How can a small helical protein hold a surface where oily side chains lie among charged ones? The target, a putative zinc-finger domain-containing protein from Bacteria candidate phyla, offers a mostly helical site with nonpolar and aromatic residues bordered by arginines. A binder has to cover the former without stranding the charges of the latter. All structures and effects on binding here come from modeling, and none has been tested by experiment.

Target sequence: MMRCREAIDVLADYLESTLTPEVLEQLELHLRDCAPCRAYLATYKRAAELAAKVNRVEMPPAMRQRLRDFLSGPGSGTSQ

Starting minibinder: ESAVKKFFEGVDDEFAKELIENIETLAEVYKAFKEMTDDEELLERVKELAEIFLEILGYYAGAEEKVEELFEELFP

The two are predicted to dock like this:
Amino acid sequence: MMRCREAIDVLADYLESTLTPEVLEQLELHLRDCAPCRAYLATYKRAAELAAKVNRVEMPPAMRQRLRDFLSGPGSGTSQ
Amino acid sequence: ESAVKKFFEGVDDEFAKELIENIETLAEVYKAFKEMTDDEELLERVKELAEIFLEILGYYAGAEEKVEELFEELFP
């Protein structure tokens, strides 16, 4: 049974469609039952959209890099 | 909660409003996860994403000095 941390750790792969069928099914079942994880996913998708528009959204290079680093990691803790 | 809206009252831009909404959502997610678990790594992920949005908002609105205080208020 997938826990909340496991769910948010695979969101990068989920958005890139690189999850195995087994993990995808587990994630989708978790999201149906977990409102906080659904809400987190919505904000995560928005962050990914901002990162994709890096040349059109004015922000400092360090800020852009922090956003990209956060979105690429599975949960290795990038808050430094 | 309207703490974020109060700190950035007068900013009517749609981009800023969207950032505010996402930050408010993450504050509610943080509270929910704190009630569900003691998993500090989970809580840190929520806080880090919220901090990223808040820093972007502070930069965009020219109010970077407000970021630290508001972050601590939303994620005690």
């Amino acid at each position: 049974m997938m826990r909340c941390r496991e769910a948010i750790d695979v969101l990068a792969d989920y958005l890139e469609s690189t999850l195995t069928p087994e993990v995808l099914e587990q994630l989708e079942l978790h999201l149906r039952d977990c409102a906080p994880c659904r809400a987190y996913l919505a904000t995560y998708k928005r962050a990914a959209e901002l990162a994709a528009k890096v040349n059109r959204v004015e922000m400092p290079p360090a800020m852009r890099q922090r956003l990209r680093d956060f979105l690429s990691g599975p949960g290795s803790g990038t808050s430094q | 909660e309207s703490a974020v809206k109060k700190f950035f009252e007068g900013v009517d831009d749609e981009f800023a409003k969207e950032l505010i909404e996402n930050i408010e959502t993450l504050a509610e997610v943080y509270k929910a996860f704190k009630e569900m678990t003691d998993d500090e790594e989970l809580l840190e992920r929520v806080k880090e994403l919220a901090e990223i949005f808040l820093e972007i908002l502070g930069y965009y609105a020219g109010a970077e000095e407000k970021v630290e205080e508001l972050f601590e208020e939303l994620f005690p």

Each step applies several mutations to the parent, the best binder so far, so no outcome can be pinned on a single mutation.

What does D39->E/L42->F/L49->V/E51->H do to the starting binder? Its D39 and E51 form salt bridges with target R5 and R66. L42 rests against target C4, R5 and I8, and L49 against target Y40, T43 and F70.

Prediction: Predicted affinity falls sharply. Both salt bridges disappear, F42 loses target R5, and V49 keeps only target F70. Weaker charge pairing and a poorly filled aromatic patch probably add up.

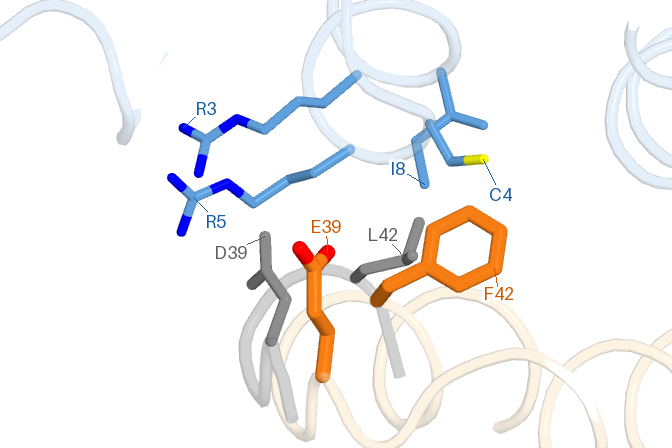
L42->F and D39->E near target R3, C4, R5 and I8, with old side chains gray, new ones orange and target residues blue. The close-ups each come from a single predicted structure, whose polar contacts are dashed; the text counts only contacts that most of the models share.

How does T25->I/L26->M/L42->M/I56->Y compare? On the target, T25 touches A39 and T43, L26 touches Y40 and T43, L42 meets C4, R5 and I8, and I56 meets M59 and M63.

Prediction: It ranks worse. Y56 spreads along the target's V57 to P60 loop and hydrogen-bonds to its backbone, but I25, M26 and M42 lose target A39, Y40 and I8, respectively. Gains at the edge may not repay looser central packing.

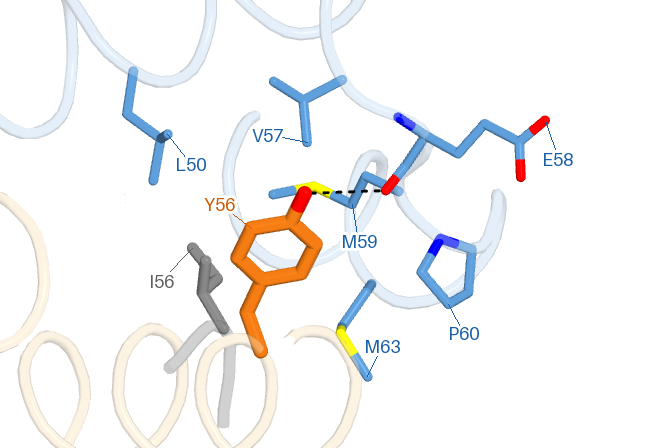
I56->Y beside target L50, V57 through P60, and M63.

What follows from N22->G/E41->I/L49->F/A61->V? Binder N22 lies against target T43 and R46, E41 pairs with target R5, and L49 touches target Y40, T43 and F70. A61 has no lasting partner.

Prediction: Predicted affinity rises, and this design becomes the parent. F49 keeps the leucine's partners and adds target Y44 and A47, plausibly because its ring fills an aromatic hollow. G22 makes little contact, I41 touches target R5 without a salt bridge, and V61 stays clear.

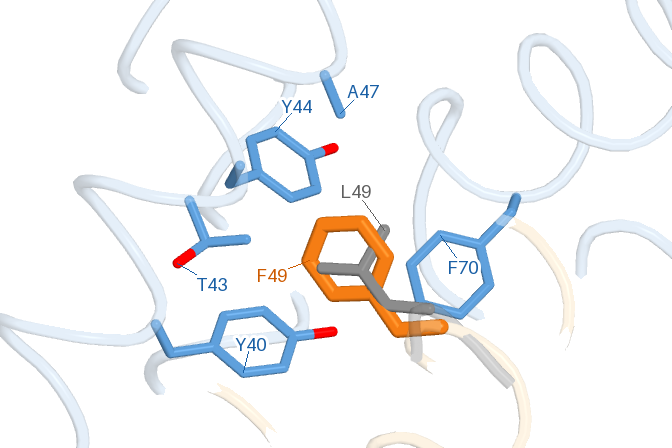
L49->F among target Y40, T43, Y44, A47 and F70.

Consider F15->M/D39->E/E48->K/Y60->W. Binder F15 covers target L50 and V57, D39 pairs with target R5, E48 leans on target F70, and Y60 grazes target R56. What is the effect?

Prediction: The predicted effect is negative. E39 pairs with target R3 and R5, W60 gains target V57 and a backbone hydrogen bond, and K48 keeps target F70. M15 loses target L50, a possible cost, though the contacts do not settle the cause.

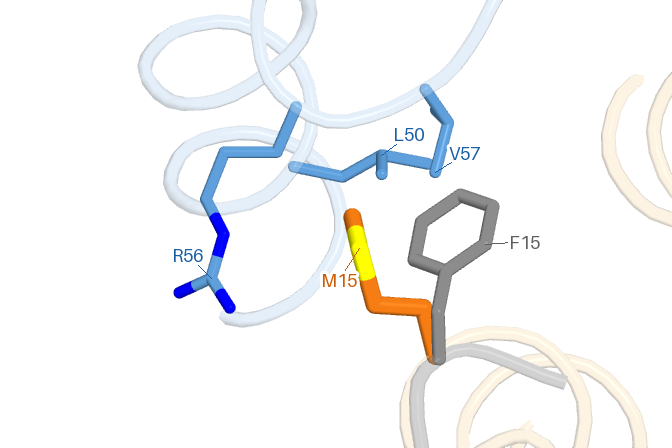
F15->M near target L50, R56 and V57.

Which way does K5->Y/T25->N/R45->K/F49->M move the design? K5 is off the interface, and T25 touches target A39. R45 meets target I8 and F70 while pairing with target D9, and F49 sits in the aromatic hollow.

Prediction: The design is less likely to bind, by the model. K45 keeps only its salt bridge, N25 loses target A39, and M49 misses target A47. A flexible methionine may fill the hollow less well than a ring.

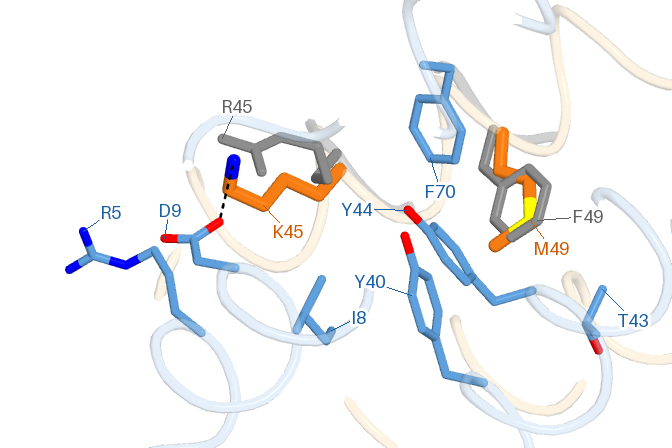
F49->M and R45->K with target R5, I8, D9, Y40, T43, Y44 and F70.

What about F15->Y/F33->H/E48->D/E55->S? Binder F15 touches target L50 and V57, F33 covers target C4, P36 and C37, E48 meets target F70, and E55 pairs with target R66.

Prediction: This step is predicted to be harmful. Y15 trades target V57 for E58, H33 loses target C37, D48 scarcely reaches target F70, and S55 forms no salt bridge. Shorter or more polar side chains seem to loosen several patches together.

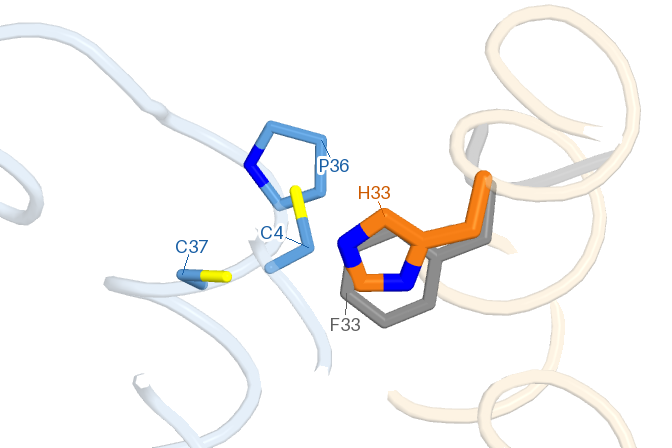
F33->H beside target C4, P36 and C37.

How does E18->N/T25->M/M36->F/L42->I fare? Binder E18 grazes target R46 and L50, and M36 grazes target C4, C34 and P36. T25 touches target A39, while L42 meets target C4, R5 and I8.

Prediction: It ranks worse than the parent. Yet N18 hydrogen-bonds to target R46, M25 reaches target A42, T43 and R46, F36 makes firmer contact, and I42 keeps the leucine's partners. The contacts leave this result unexplained.

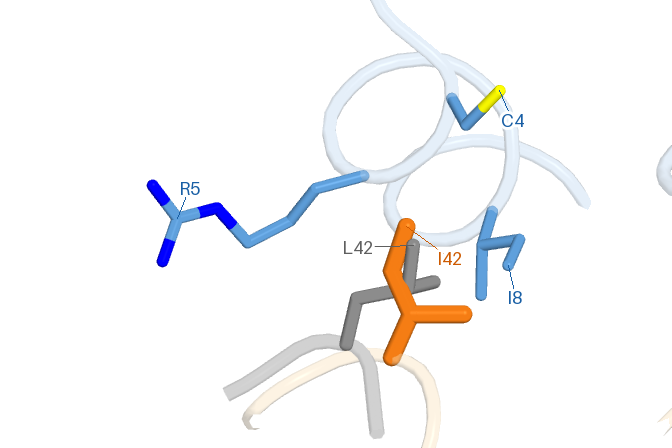
L42->I against target C4, R5 and I8.

What happens with E18->R/L19->F/E48->D/I52->V? Binder E18 and L19 brush target L50, with E18 also near target R46. E48 touches target F70, and I52 spans target R66, L67 and F70.

Prediction: Predicted affinity falls. R18 and F19 settle onto target L50, but R18 brings positive charge close to target R46. V52 keeps only target L67, and D48 withdraws from target F70. Repulsion and lost packing are both plausible causes.

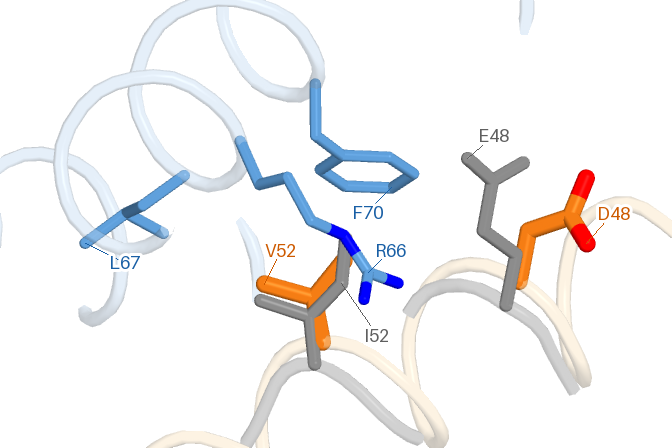
I52->V and E48->D near target R66, L67 and F70.

Take G22->Q/A32->I/L42->E/Y59->F. On the target, G22 skims T43 and R46, A32 meets P36, L42 touches C4, R5 and I8, and Y59 touches P60 and M63. How does it rank?

Prediction: It ranks worse. Q22 hydrogen-bonds to the backbone of target T43, I32 keeps target P36, and F59 adds target M59. E42 pairs with target R5 but abandons target C4 and I8, so charge is probably a poor substitute for nonpolar cover here.

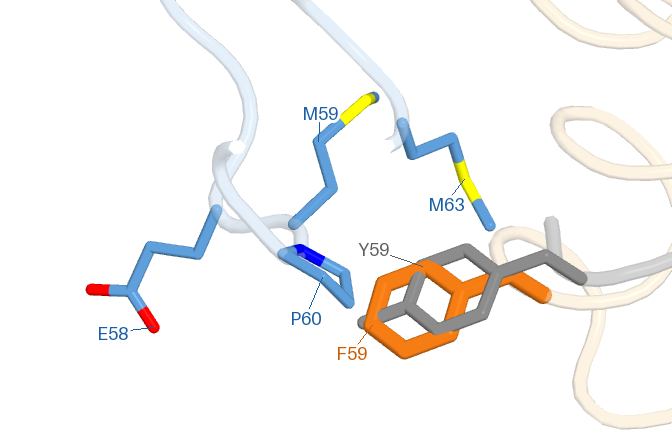
Y59->F beside target E58, M59, P60 and M63.

What does G22->H/T25->L/I52->M/Y59->I bring? Binder G22 skims target T43 and R46, T25 touches target A39, I52 spans target R66, L67 and F70, and Y59 meets target P60 and M63.

Prediction: By the model, binding is less likely. M52 keeps its partners, but L25 loses target A39 and I59 loses target P60. H22 presses against the target's helix while binder F49 and F53 lose target T43, suggesting that bulk at 22 displaces its neighbors.

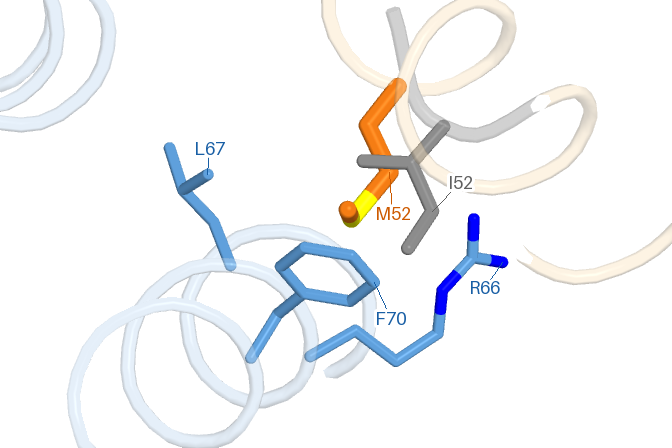
I52->M with target R66, L67 and F70.

What is the effect of E21->W/G22->W/F33->W/I52->W? Binder E21 and G22 lie loosely by target R46, F33 covers target C4, P36 and C37, and I52 spans target R66, L67 and F70.

Prediction: The predicted effect is negative. W21 and W22 rest on target T43 and R46, and W33 adds target I8 and Y40. W52, however, has no lasting partner, and binder E51 loses its salt bridge. Tryptophan may be too bulky for position 52.

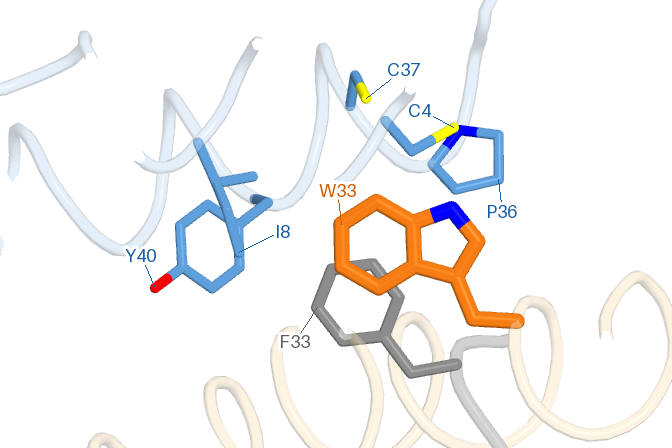
F33->W among target C4, I8, P36, C37 and Y40.

How does E18->F/D39->N/F49->Y/E55->D turn out? Binder E18 brushes target R46 and L50, D39 and E55 pair with target R5 and R66, and F49 occupies the hollow.

Prediction: It ranks far worse. F18 makes firmer contact and D55 keeps its salt bridge, but N39 loses target R5. Y49 hydrogen-bonds to the backbone of target T43 and Y44. The lost charge pair may matter, and those bonds may not repay burying a hydroxyl.

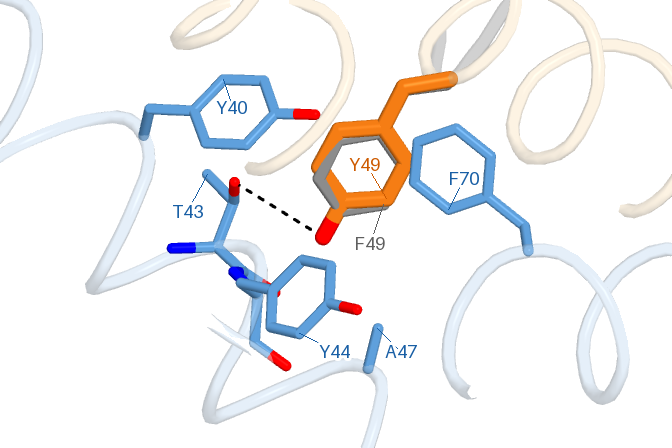
F49->Y among target Y40, T43, Y44, A47 and F70.

What comes of V29->I/R45->T/F53->L/I56->M? On the target, V29 touches P36 and A39, R45 meets I8 and F70 and pairs with D9, F53 touches T43 and A47, and I56 meets M59 and M63.

Prediction: This step is predicted to be helpful and supplies the new parent. M56 adds target V54 and L67, while I29 trades target P36 for Y40. T45 keeps the packing without the salt bridge, and L53 makes little contact. Better nonpolar fit probably outweighs those losses.

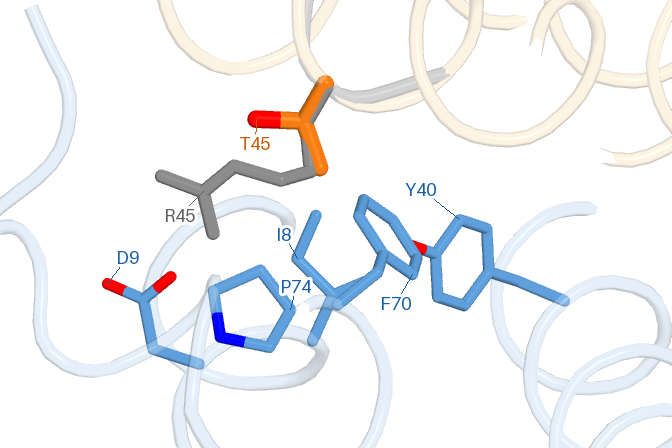
R45->T near target I8, D9, Y40, F70 and P74.

Where does E18->Q/E21->R/I29->L/F33->L lead? In this parent, E18 pairs with target K53 and E21 with target R46. I29 touches target A39 and Y40, and F33 covers target C4, P36 and C37.

Prediction: Predicted affinity falls steeply. Both salt bridges vanish, L29 shifts from target A39 to P36, and L33 only grazes target P36. Uncovering the target's cysteine patch likely compounds the loss of charge pairing.

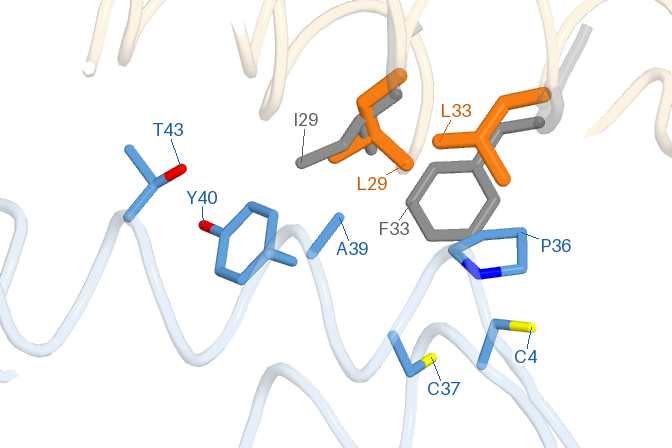
I29->L and F33->L with target C4, P36, C37, A39, Y40 and T43.

How does F15->K/E51->T/I52->V/Y60->L compare? On the target, F15 covers L50, K53 and V54, E51 pairs with R66, I52 spans R66, L67 and F70, and Y60 touches V57 and M59.

Prediction: The design is less likely to bind, by the model. K15 pairs with target E58 but loses target K53 and V54. T51 and L60 make little contact, and V52 again keeps only target L67. The new salt bridge apparently cannot offset these losses.

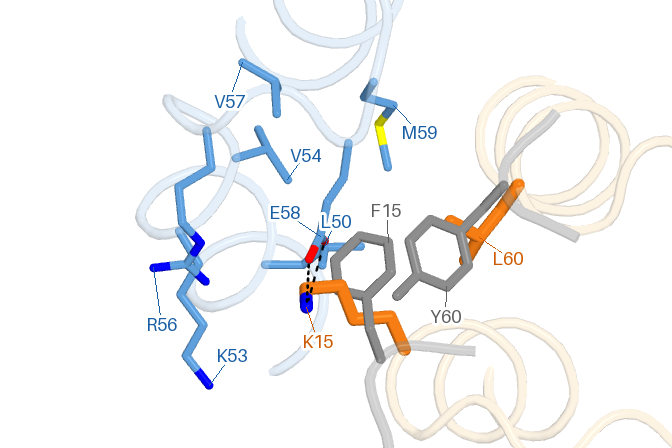
F15->K and Y60->L near target L50, K53, V54 and R56 through M59.

What does K5->R/E21->Q/E48->Y/E51->R do? Binder K5 is off the interface, E21 and E51 pair with target R46 and R66, and E48 touches target F70.

Prediction: The predicted effect is positive, and the mutations are carried forward. Both salt bridges are lost, and neither new arginine has a lasting partner. Y48 lies against target R66 and F70, and a ring that suits both arginine and phenylalanine is the likeliest gain.

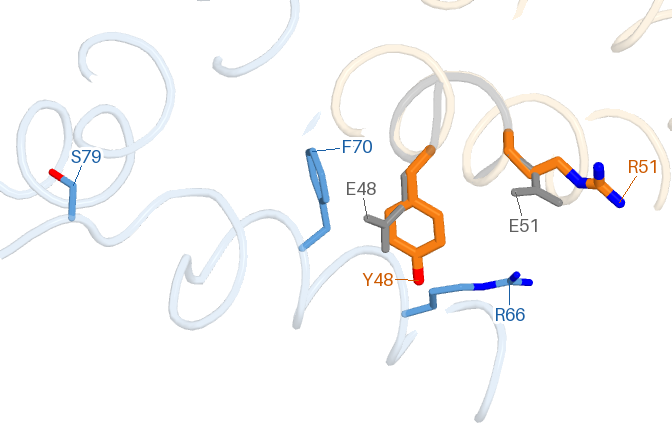
E48->Y and E51->R near target R66, F70 and S79.

What happens with E18->H/D39->G/Y48->Q/F49->W? Binder E18 and D39 pair with target K53 and R5, Y48 touches target R66 and F70, and F49 fills the hollow.

Prediction: It ranks far worse. The model cannot place this binder reliably, so new contacts are unknown. Removing the acids and the ring at 48 while possibly overfilling the hollow could explain it.

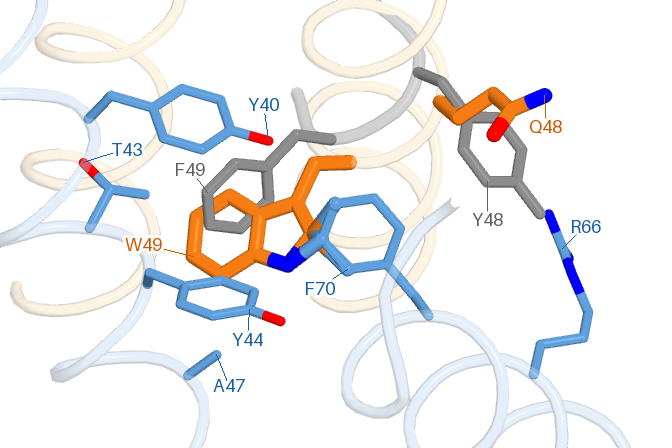
F49->W and Y48->Q with target Y40, T43, Y44, A47, R66 and F70.

The best design is the one produced by K5->R/E21->Q/E48->Y/E51->R, which also inherits N22->G/E41->I/L49->F/A61->V and V29->I/R45->T/F53->L/I56->M. It ranks far better than the start, and its interface is modeled with confidence.

Final sequence: ESAVRKFFEGVDDEFAKELIQGIETLAEIYKAFKEMTDDEILLETVKYFARILLEMLGYYVGAEEKVEELFEELFP

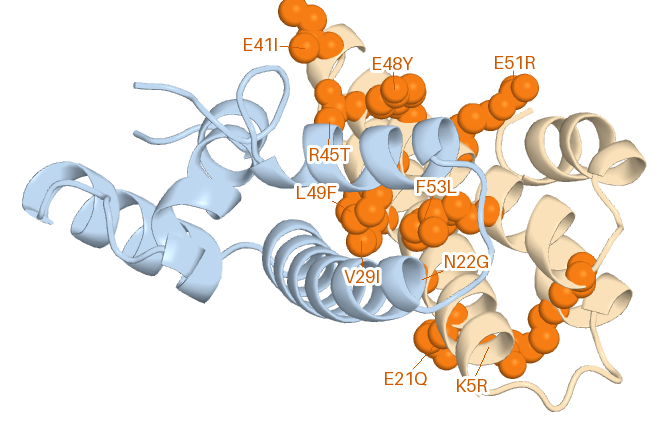
The final complex, with the target pale blue, the binder pale orange and side chains that differ from the start as orange spheres.

What does this target want? The predictions favor a continuous nonpolar face centered on binder F49, in the hollow of target Y40, T43, Y44, A47 and F70. Beside it, they favor Y48 and I52 against target R66 and F70, and a long, flexible M56 reaching target V54 and L67. At one end, binder F33 and L42 cover the patch around target C4, with I29 on nearby target Y40. At the other, binder F15 covers target L50 and V54, while Y59 and Y60 line the target's loop.

Acids at binder 18, 39 and 55 stay paired with target K53, R5 and R66, whereas the salt bridges from 21, 41, 45 and 51 appear dispensable. Although no mutation was tried alone, the predictions argue against bulk at 22, uncharged residues at 39, charge at 42, either shrinking or enlarging 52, and the tried replacements for phenylalanine at 15, 33 and 49. Extra contacts or hydrogen bonds are no guarantee of a better predicted fit.